# Design review: a minibinder against a Photorhabdus adhesin

The target was an adhesin from Photorhabdus, possibly a single domain of it.

Target sequence: MLDQQAAKSNVVIDTNKVNYLFGRVTSGKHNTDRSTQMEQSMRRLGIPTDDKGAQYLMEHLSKVPKTQGNIVQVYTDKFGKYEVRESLLFGPSGKATKLETSFEIMPDGTRRFITTIPKEGKK

Starting binder, 86 residues: QLSREEKVERLFRLAARYGVNLSPEKKREIAAFISDEDDFFSVDPLAKSKNIRGFKASVDAVVFIVQNIISAVALQEALREEERGQ

A model of the two together, with the target as the first chain:
Amino acid sequence: MLDQQAAKSNVVIDTNKVNYLFGRVTSGKHNTDRSTQMEQSMRRLGIPTDDKGAQYLMEHLSKVPKTQGNIVQVYTDKFGKYEVRESLLFGPSGKATKLETSFEIMPDGTRRFITTIPKEGKK
Amino acid sequence: QLSREEKVERLFRLAARYGVNLSPEKKREIAAFISDEDDFFSVDPLAKSKNIRGFKASVDAVVFIVQNIISAVALQEALREEERGQ
Repeated sequence: MLDQQAAKSNVVIDTNKVNYLFGRVTSGKHNTDRSTQMEQSMRRLGIPTDDKGAQYLMEHLSKVPKTQGNIVQVYTDKFGKYEVRESLLFGPSGKATKLETSFEIMPDGTRRFITTIPKEGKK
Repeated sequence: QLSREEKVERLFRLAARYGVNLSPEKKREIAAFISDEDDFFSVDPLAKSKNIRGFKASVDAVVFIVQNIISAVALQEALREEERGQ
């Protein structure tokens, strides 16, 4: 049911969040660790960490909620409802990484991008 | 224990089962593009057979994987043309 609703829904991705993951905006040690992890993954995949790479990643992320069968977690708290979806991102190097991407599920069914985490070297 | 070629062949069989019909030419392009050093297509059955099973694909997931590979090839070509055309 969530997958079918997501397939018909808008996906909203704030470019500032993608720029943060690419290390273009740094705000603290914990956030710096996250952007360093993503930058290393993008380098391994051969995805440039400029506007072209940001657009490439955003196009991938916009399709993630429209793909059925990739939800690995759903939870609700006092602020909203959220889902975590997994996907494979291939890059120009011919290599791939598994992304775990978090979206907020808005009341109208829109998926708002929260963050993504590359799972390289993990089971 | 699966080789890179066996993993790619299984991906194509799953894609065909779910309605993604690739020409032999496109299949060869994809197979030549994919790195065999990737954990996703690892040949280690103990540590990396989960990556093959992690392709417990819904119809859309297999389609998405093929589309993403095609997009990656397109980006590769664009970056190469930028280098040559400059």

The target's site centred on a strand bearing hydrophobic Leu88 and Phe90, followed by Gly91, Pro92, Gly94 and Lys95. Beside it ran a helix presenting Lys52, Tyr56 and His60. The binder met this surface mainly through helix 3 and the loop after helix 2.

Every structure and binding outcome here was computed, and none came from an assay. Each trial edited the parent sequence, meaning the best binder up to that point.

## Trial 1: threonine in place of Ser35, aspartate in place of Phe41, isoleucine in place of Leu75

In the binder's loop, Ser35 shared a backbone hydrogen bond with target Gly94, and Phe41 touched target Phe90. Leu75, in helix 3, met target Tyr56 and Pro92. The variant was predicted to be a weaker binder than the parent sequence. It had no reliable pose, and no single edit could be blamed.

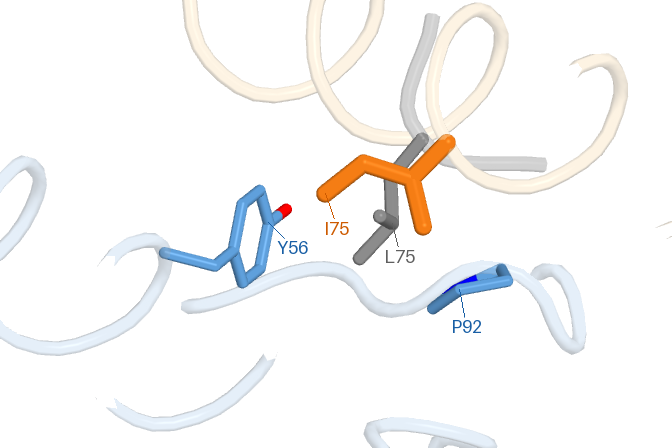
Isoleucine (orange) in place of Leu75 (gray), with target Tyr56 and Pro92 (blue). Dashes in these pictures mark polar contacts in a single prediction; the text follows the consensus of the predictions, so the two can differ.

## Trial 2: leucine in place of Ser35

Besides bonding to target Gly94, Ser35 rested against target Lys95. Compared with the parent sequence, predicted binding was about equal. Leucine made no lasting contact, suggesting that the serine's contacts were dispensable.

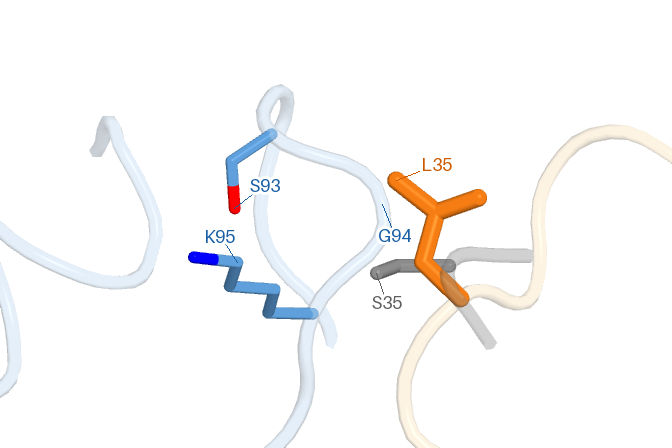
Leucine in place of Ser35, with target Ser93, Gly94 and Lys95.

## Trial 3: alanine in place of Ser35, leucine in place of Ala61, histidine in place of Ala72

Ser35 met target Gly94 and Lys95. In helix 3, Ala61 grazed target Thr67, while Ala72 lay against target Phe90 and Gly91, its backbone hydrogen-bonded to target Tyr56. The edits appeared to impair predicted binding severely. No dependable pose emerged. Crowding by histidine was plausible, but this trial did not isolate it.

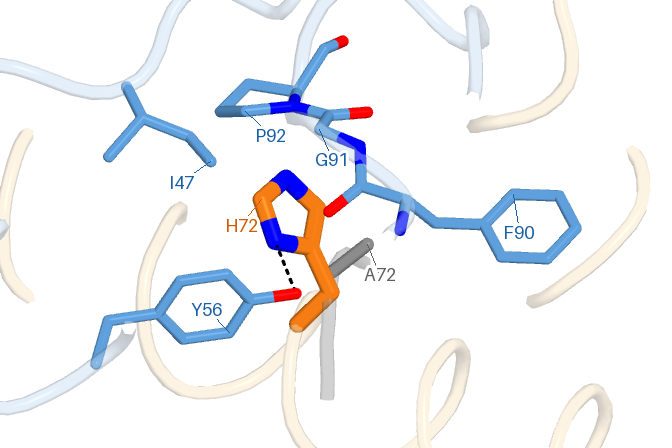
Histidine in place of Ala72, with target Tyr56, Phe90 and Gly91.

## Trial 4: valine in place of Ile34

The binder's loop residue Ile34 leaned on target Phe90. The variant was modelled as neither stronger nor weaker than the parent sequence. Valine kept that contact, so a slightly smaller branched hydrophobic side chain seemed sufficient.

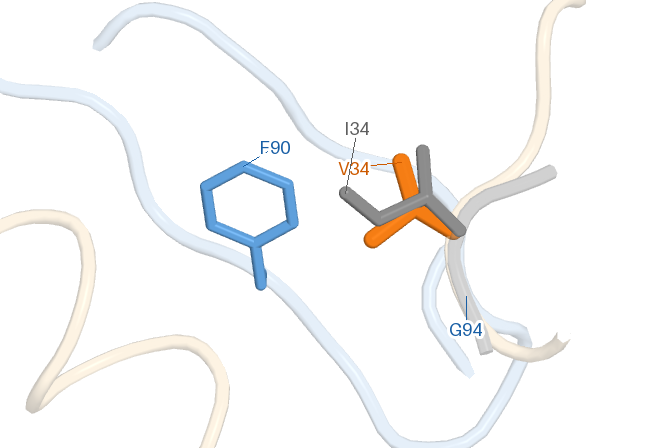
Valine in place of Ile34, with target Phe90 and Gly94.

## Trial 5: histidine in place of Ile34, methionine in place of Phe41, phenylalanine in place of Gln76

Ile34 and Phe41 touched target Phe90, and Gln76, in helix 3, hydrogen-bonded to the backbone of target Pro92. Against the parent sequence, computed binding was worse. The pose moved, and neither histidine nor methionine held Phe90. Phenylalanine touched Pro92 but could not supply the hydrogen bond. Any of these losses might have mattered.

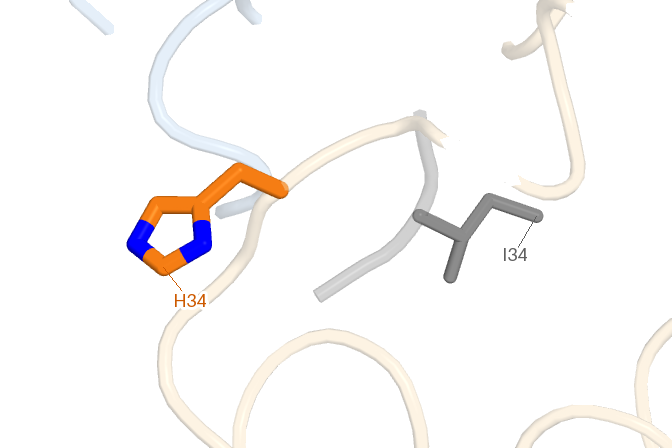
Histidine in place of Ile34, with the parent overlaid on the variant's pose.

## Trial 6: tyrosine in place of Ala72

The small Ala72 sat against target Phe90 and Gly91. This edit alone appeared to weaken predicted binding greatly. The variant could not be placed reliably, probably because an aromatic ring did not fit where a methyl group had.

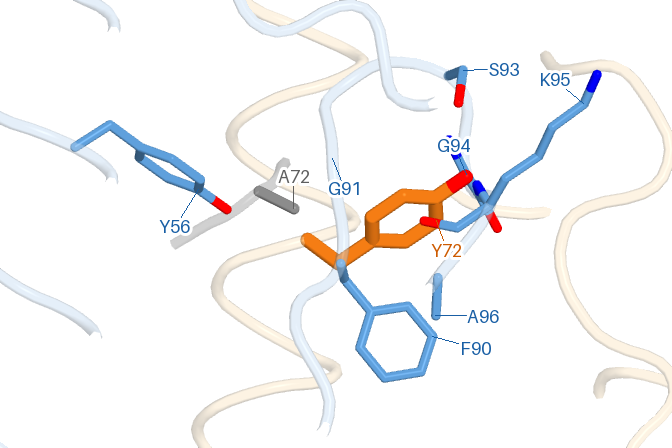
Tyrosine in place of Ala72, overlaid on the parent's pose, with target Tyr56, Phe90 and Gly91.

## Trial 7: tyrosine in place of Phe33, alanine in place of both Ser58 and Phe64

Phe33, in helix 2, touched target Pro92 and Gly94. In helix 3, Ser58 had no stable contact, whereas Phe64 lay across target His60, Lys63, Val64 and Thr67. The variant was predicted to bind more weakly than the parent sequence. Tyrosine added a hydrogen bond to the backbone of target Gly91, but Ala64 only brushed target Thr67. Losing the ring at position 64 was the likeliest cause, though not an isolated one.

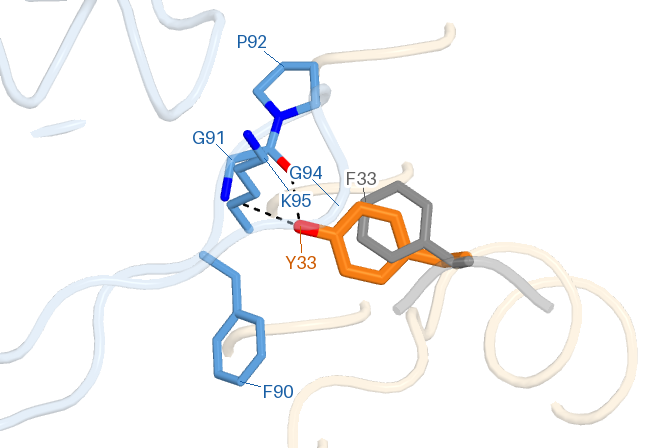
Tyrosine in place of Phe33, with target Gly91, Pro92 and Gly94.

## Trial 8: glutamate in place of Leu79

Leu79, in helix 3, contacted target Pro48, Lys52 and Pro92. Relative to the parent sequence, predicted binding fell. Glutamate kept only Pro92 and formed no salt bridge with Lys52, suggesting that this proline-lined patch preferred a hydrophobic partner.

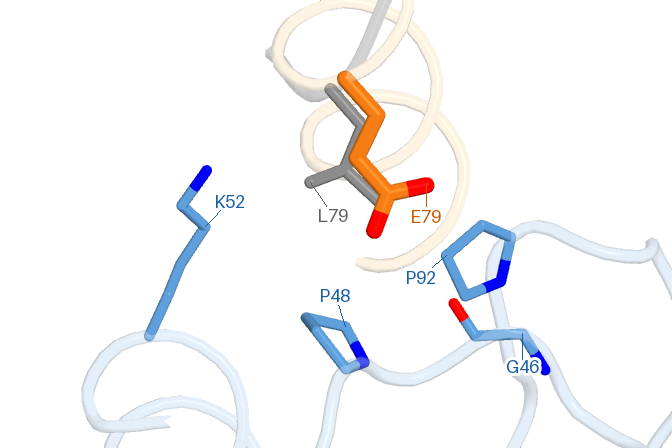
Glutamate in place of Leu79, with target Pro48, Lys52 and Pro92.

## Trial 9: arginine in place of Ala72

Ala72 adjoined target Tyr56, Phe90 and Gly91. Arginine appeared to reduce modelled binding sharply. Again there was no trustworthy pose. Histidine, tyrosine and arginine differ chemically but all far exceed alanine in size, which pointed to lack of room.

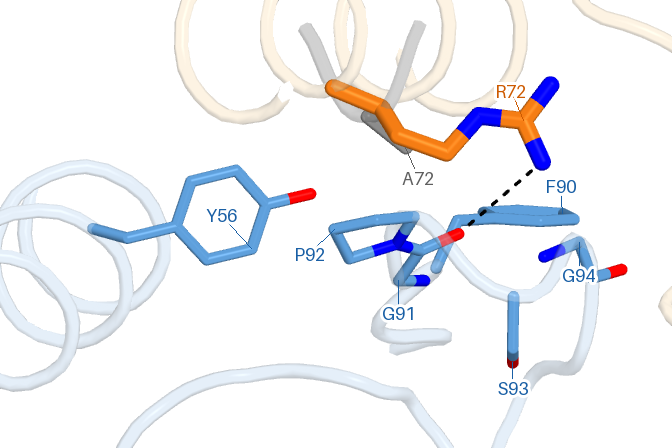
Arginine in place of Ala72, with target Tyr56, Phe90 and Gly91.

## Trial 10: serine in place of Ile34

Ile34 offered a hydrophobic surface to target Phe90. Of variant and parent sequence, the variant was the weaker predicted binder. Serine merely grazed target Gly94, the pose changed, and binder Ser35 lost its contacts. Since valine had been tolerated, hydrophobic contact here probably steadied the loop.

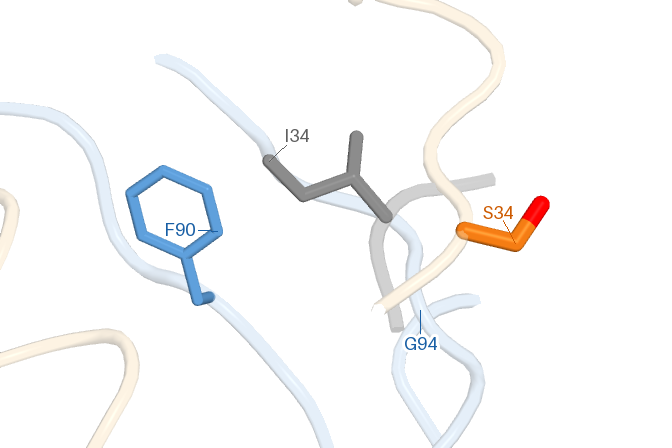
Serine in place of Ile34, with target Phe90 and Gly94.

## Trial 11: glutamate in place of Phe40, tyrosine in place of Ser49, serine in place of Asn68

Among the binder's loop residues, Phe40 touched target Leu88 and Phe90, while Ser49 had no regular partner. Asn68, in helix 3, met target Leu89 and hydrogen-bonded to the backbone of target Phe90. Compared with the parent sequence, predicted binding was better, and all three edits were carried forward.

Tyr49 reached target Asn70, Glu86, Ser87 and Leu88, and its neighbours Lys48 and Lys50 also gained contacts. Ser68 kept the hydrogen bond, while Glu40 only skimmed target Gly121. The broader loop contact may have outweighed losing Phe40, but the credit could not be divided.

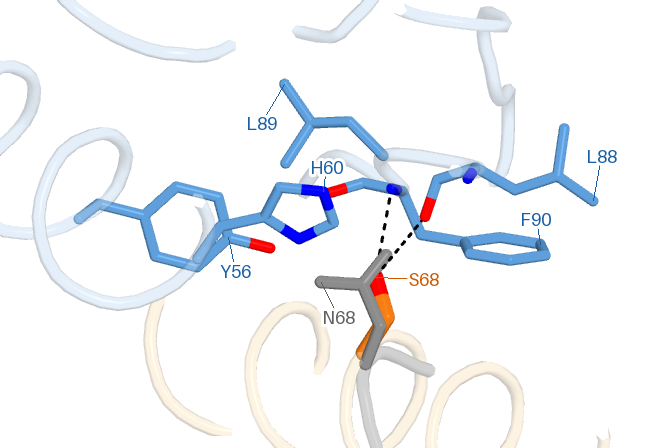
Serine in place of Asn68, with target Leu88, Leu89 and Phe90.

## Trial 12: methionine in place of Ile65

In the new parent sequence, Ile65 of helix 3 touched target Leu88 and Phe90. The edit appeared to leave predicted binding essentially unchanged and was not kept. Methionine retained only Phe90, and binder Lys48 and Tyr49 also lost target Leu88. Hydrophobic contact with Phe90 was perhaps enough.

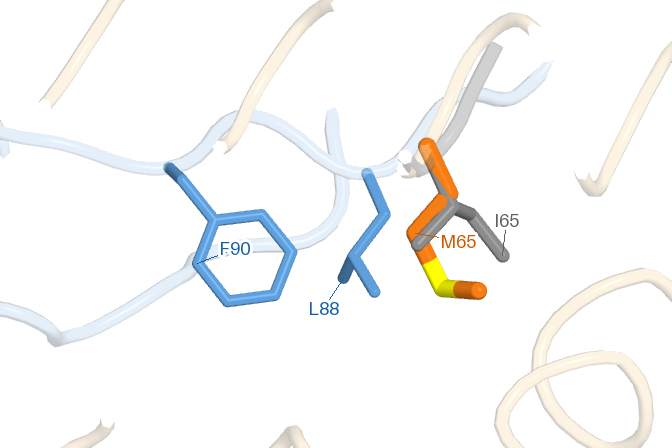
Methionine in place of Ile65, with target Leu88 and Phe90.

## Trial 13: serine in place of Glu37, arginine in place of Ala57, threonine in place of Ser68

Loop residue Glu37 formed a salt bridge with target Lys95. In helix 3, Ala57 touched target Gln68, and Ser68 bonded to target Phe90. The variant was computed to be a weaker binder than the parent sequence. Arginine kept the alanine's contact, but the salt bridge and the hydrogen bond to Phe90 disappeared. Either loss could have contributed.

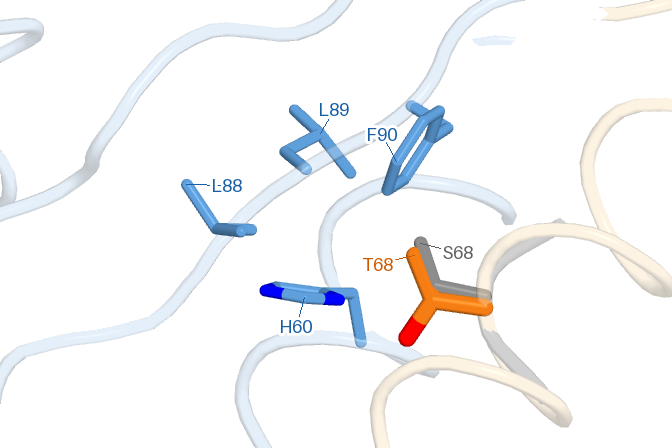
Threonine in place of Ser68, with target His60, Leu88 and Phe90.

## Trial 14: isoleucine in place of Glu37, glutamine in place of Pro45, proline in place of Glu82

Glu37 paired with target Lys95, and Glu82, in helix 3, with target Lys52. Loop residue Pro45 brushed target Leu88. Against the parent sequence, predicted binding declined. Both salt bridges vanished, and isoleucine met target Phe90 in an altered pose. The lost charge pairs were plausible causes, and proline may also have disturbed the helix.

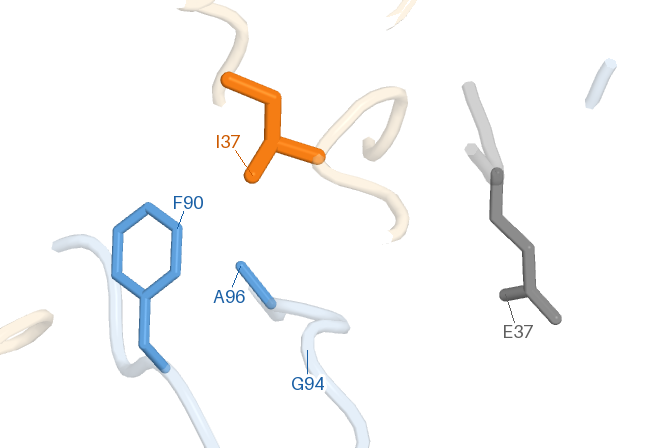
Isoleucine in place of Glu37, with target Phe90, Gly94 and Ala96 and the parent overlaid on the variant's pose.

## Trial 15: methionine in place of Asn51

Loop residue Asn51 hydrogen-bonded to the backbone of target Ile71. Methionine appeared to impair computed binding. It found no stable partner, and binder Tyr49 and Lys50 lost contacts too, suggesting that the amide had pinned this stretch of loop.

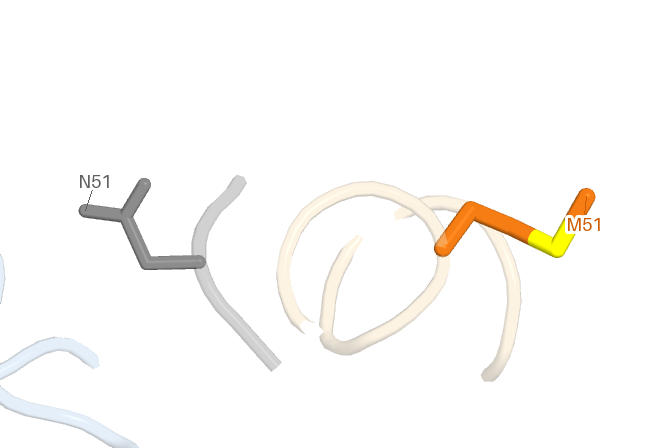
Methionine in place of Asn51, with the parent overlaid on the variant's pose.

## Trial 16: tyrosine in place of Glu37

Glu37, the partner of target Lys95, was here edited alone. The variant was predicted to bind less strongly than the parent sequence. Tyrosine settled on target Leu88 and Phe90, the pose moved, and binder Phe41 lost target Phe90. All three replacements of Glu37 had removed the salt bridge, supporting a role for its negative charge.

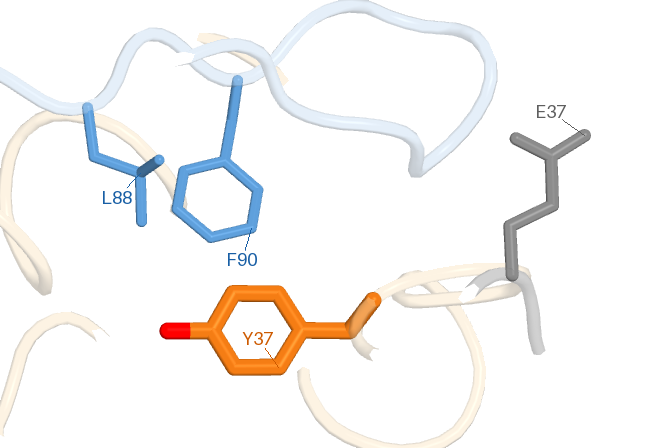
Tyrosine in place of Glu37, with target Leu88 and Phe90 and the parent overlaid on the variant's pose.

## Trial 17: arginine in place of Lys26

Lys26, in helix 2, made no persistent target contact. Relative to the parent sequence, predicted binding improved, and the edit was kept. Arginine made no such contact either. Binder Ser35 regained its backbone bond with target Gly94, and binder Tyr49 lost target Leu88, but the contacts did not clearly explain the gain.

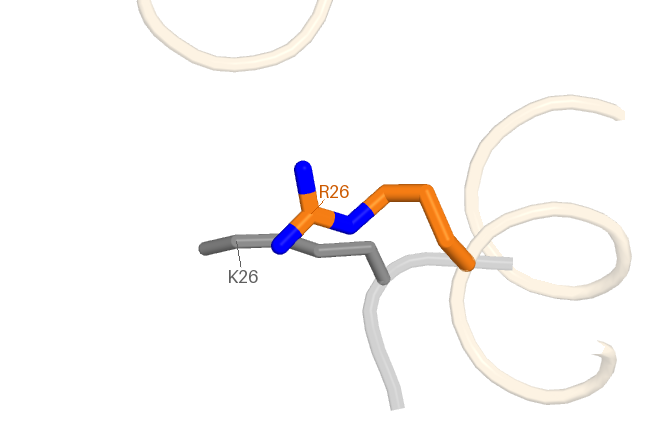
Arginine in place of Lys26.

## Trial 18: tyrosine in place of Phe33

Phe33 rested on target Pro92 and Gly94. Tyrosine appeared to improve predicted binding and was carried forward. It kept Gly94 and hydrogen-bonded to the backbone of target Gly91, presumably through its hydroxyl. That bond seemed to outweigh those lost by binder Ser35 and Ser68. The result also cast further suspicion on removing Phe64 in trial 7, although the parent sequences differed.

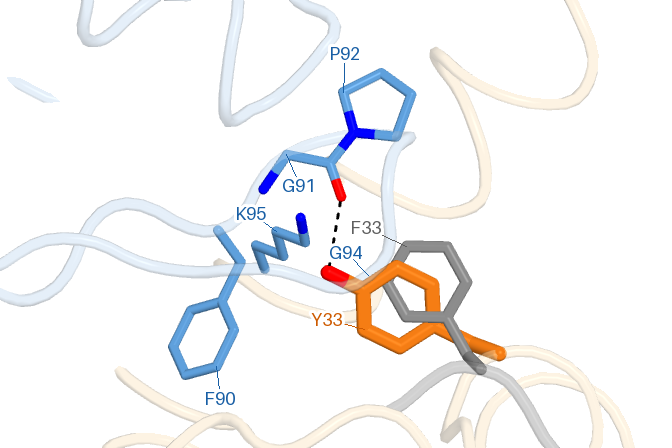
Tyrosine in place of Phe33, with target Gly91, Pro92 and Gly94.

## The final design and what the target wanted

The best design came from trial 18 and was predicted to bind far better than the start. It carried arginine in place of Lys26, tyrosine in place of Phe33, glutamate in place of Phe40, tyrosine in place of Ser49 and serine in place of Asn68.

Final sequence: QLSREEKVERLFRLAARYGVNLSPERKREIAAYISDEDDEFSVDPLAKYKNIRGFKASVDAVVFIVQSIISAVALQEALREEERGQ

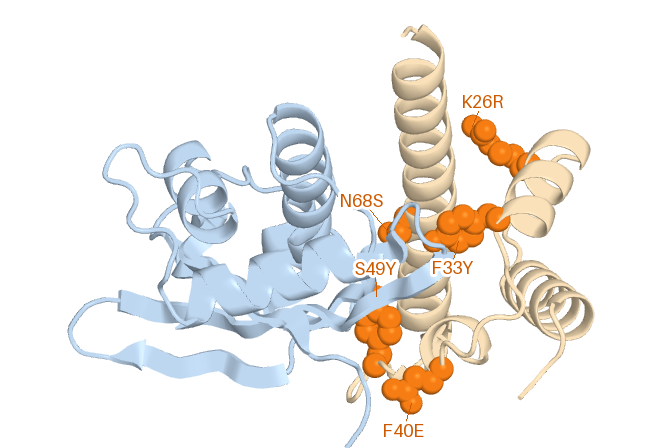
The final complex, with the target pale blue, the binder pale orange and side chains differing from the start as orange spheres.

The predictions favored a hydrophobic centre, with aliphatic side chains at binder positions 65 and 69 against target Phe90, little alanine at 72, and leucine at 79 by the target's prolines. Isoleucine or valine suited position 34, and Phe64 probably mattered against the target's helix.

Around that centre, they favored specific polar partners: Tyr33 for the backbone of target Gly91, Glu37 for target Lys95, and Asn51 for the backbone of target Ile71. Glu40, Tyr49 and Ser68 were supported only as a set, and Arg26 without a clear structural reason. The predictions argued against bulk at binder position 72 above all, and also against polar side chains at 34 or 79 and against giving up the charge at 37 or the amide at 51.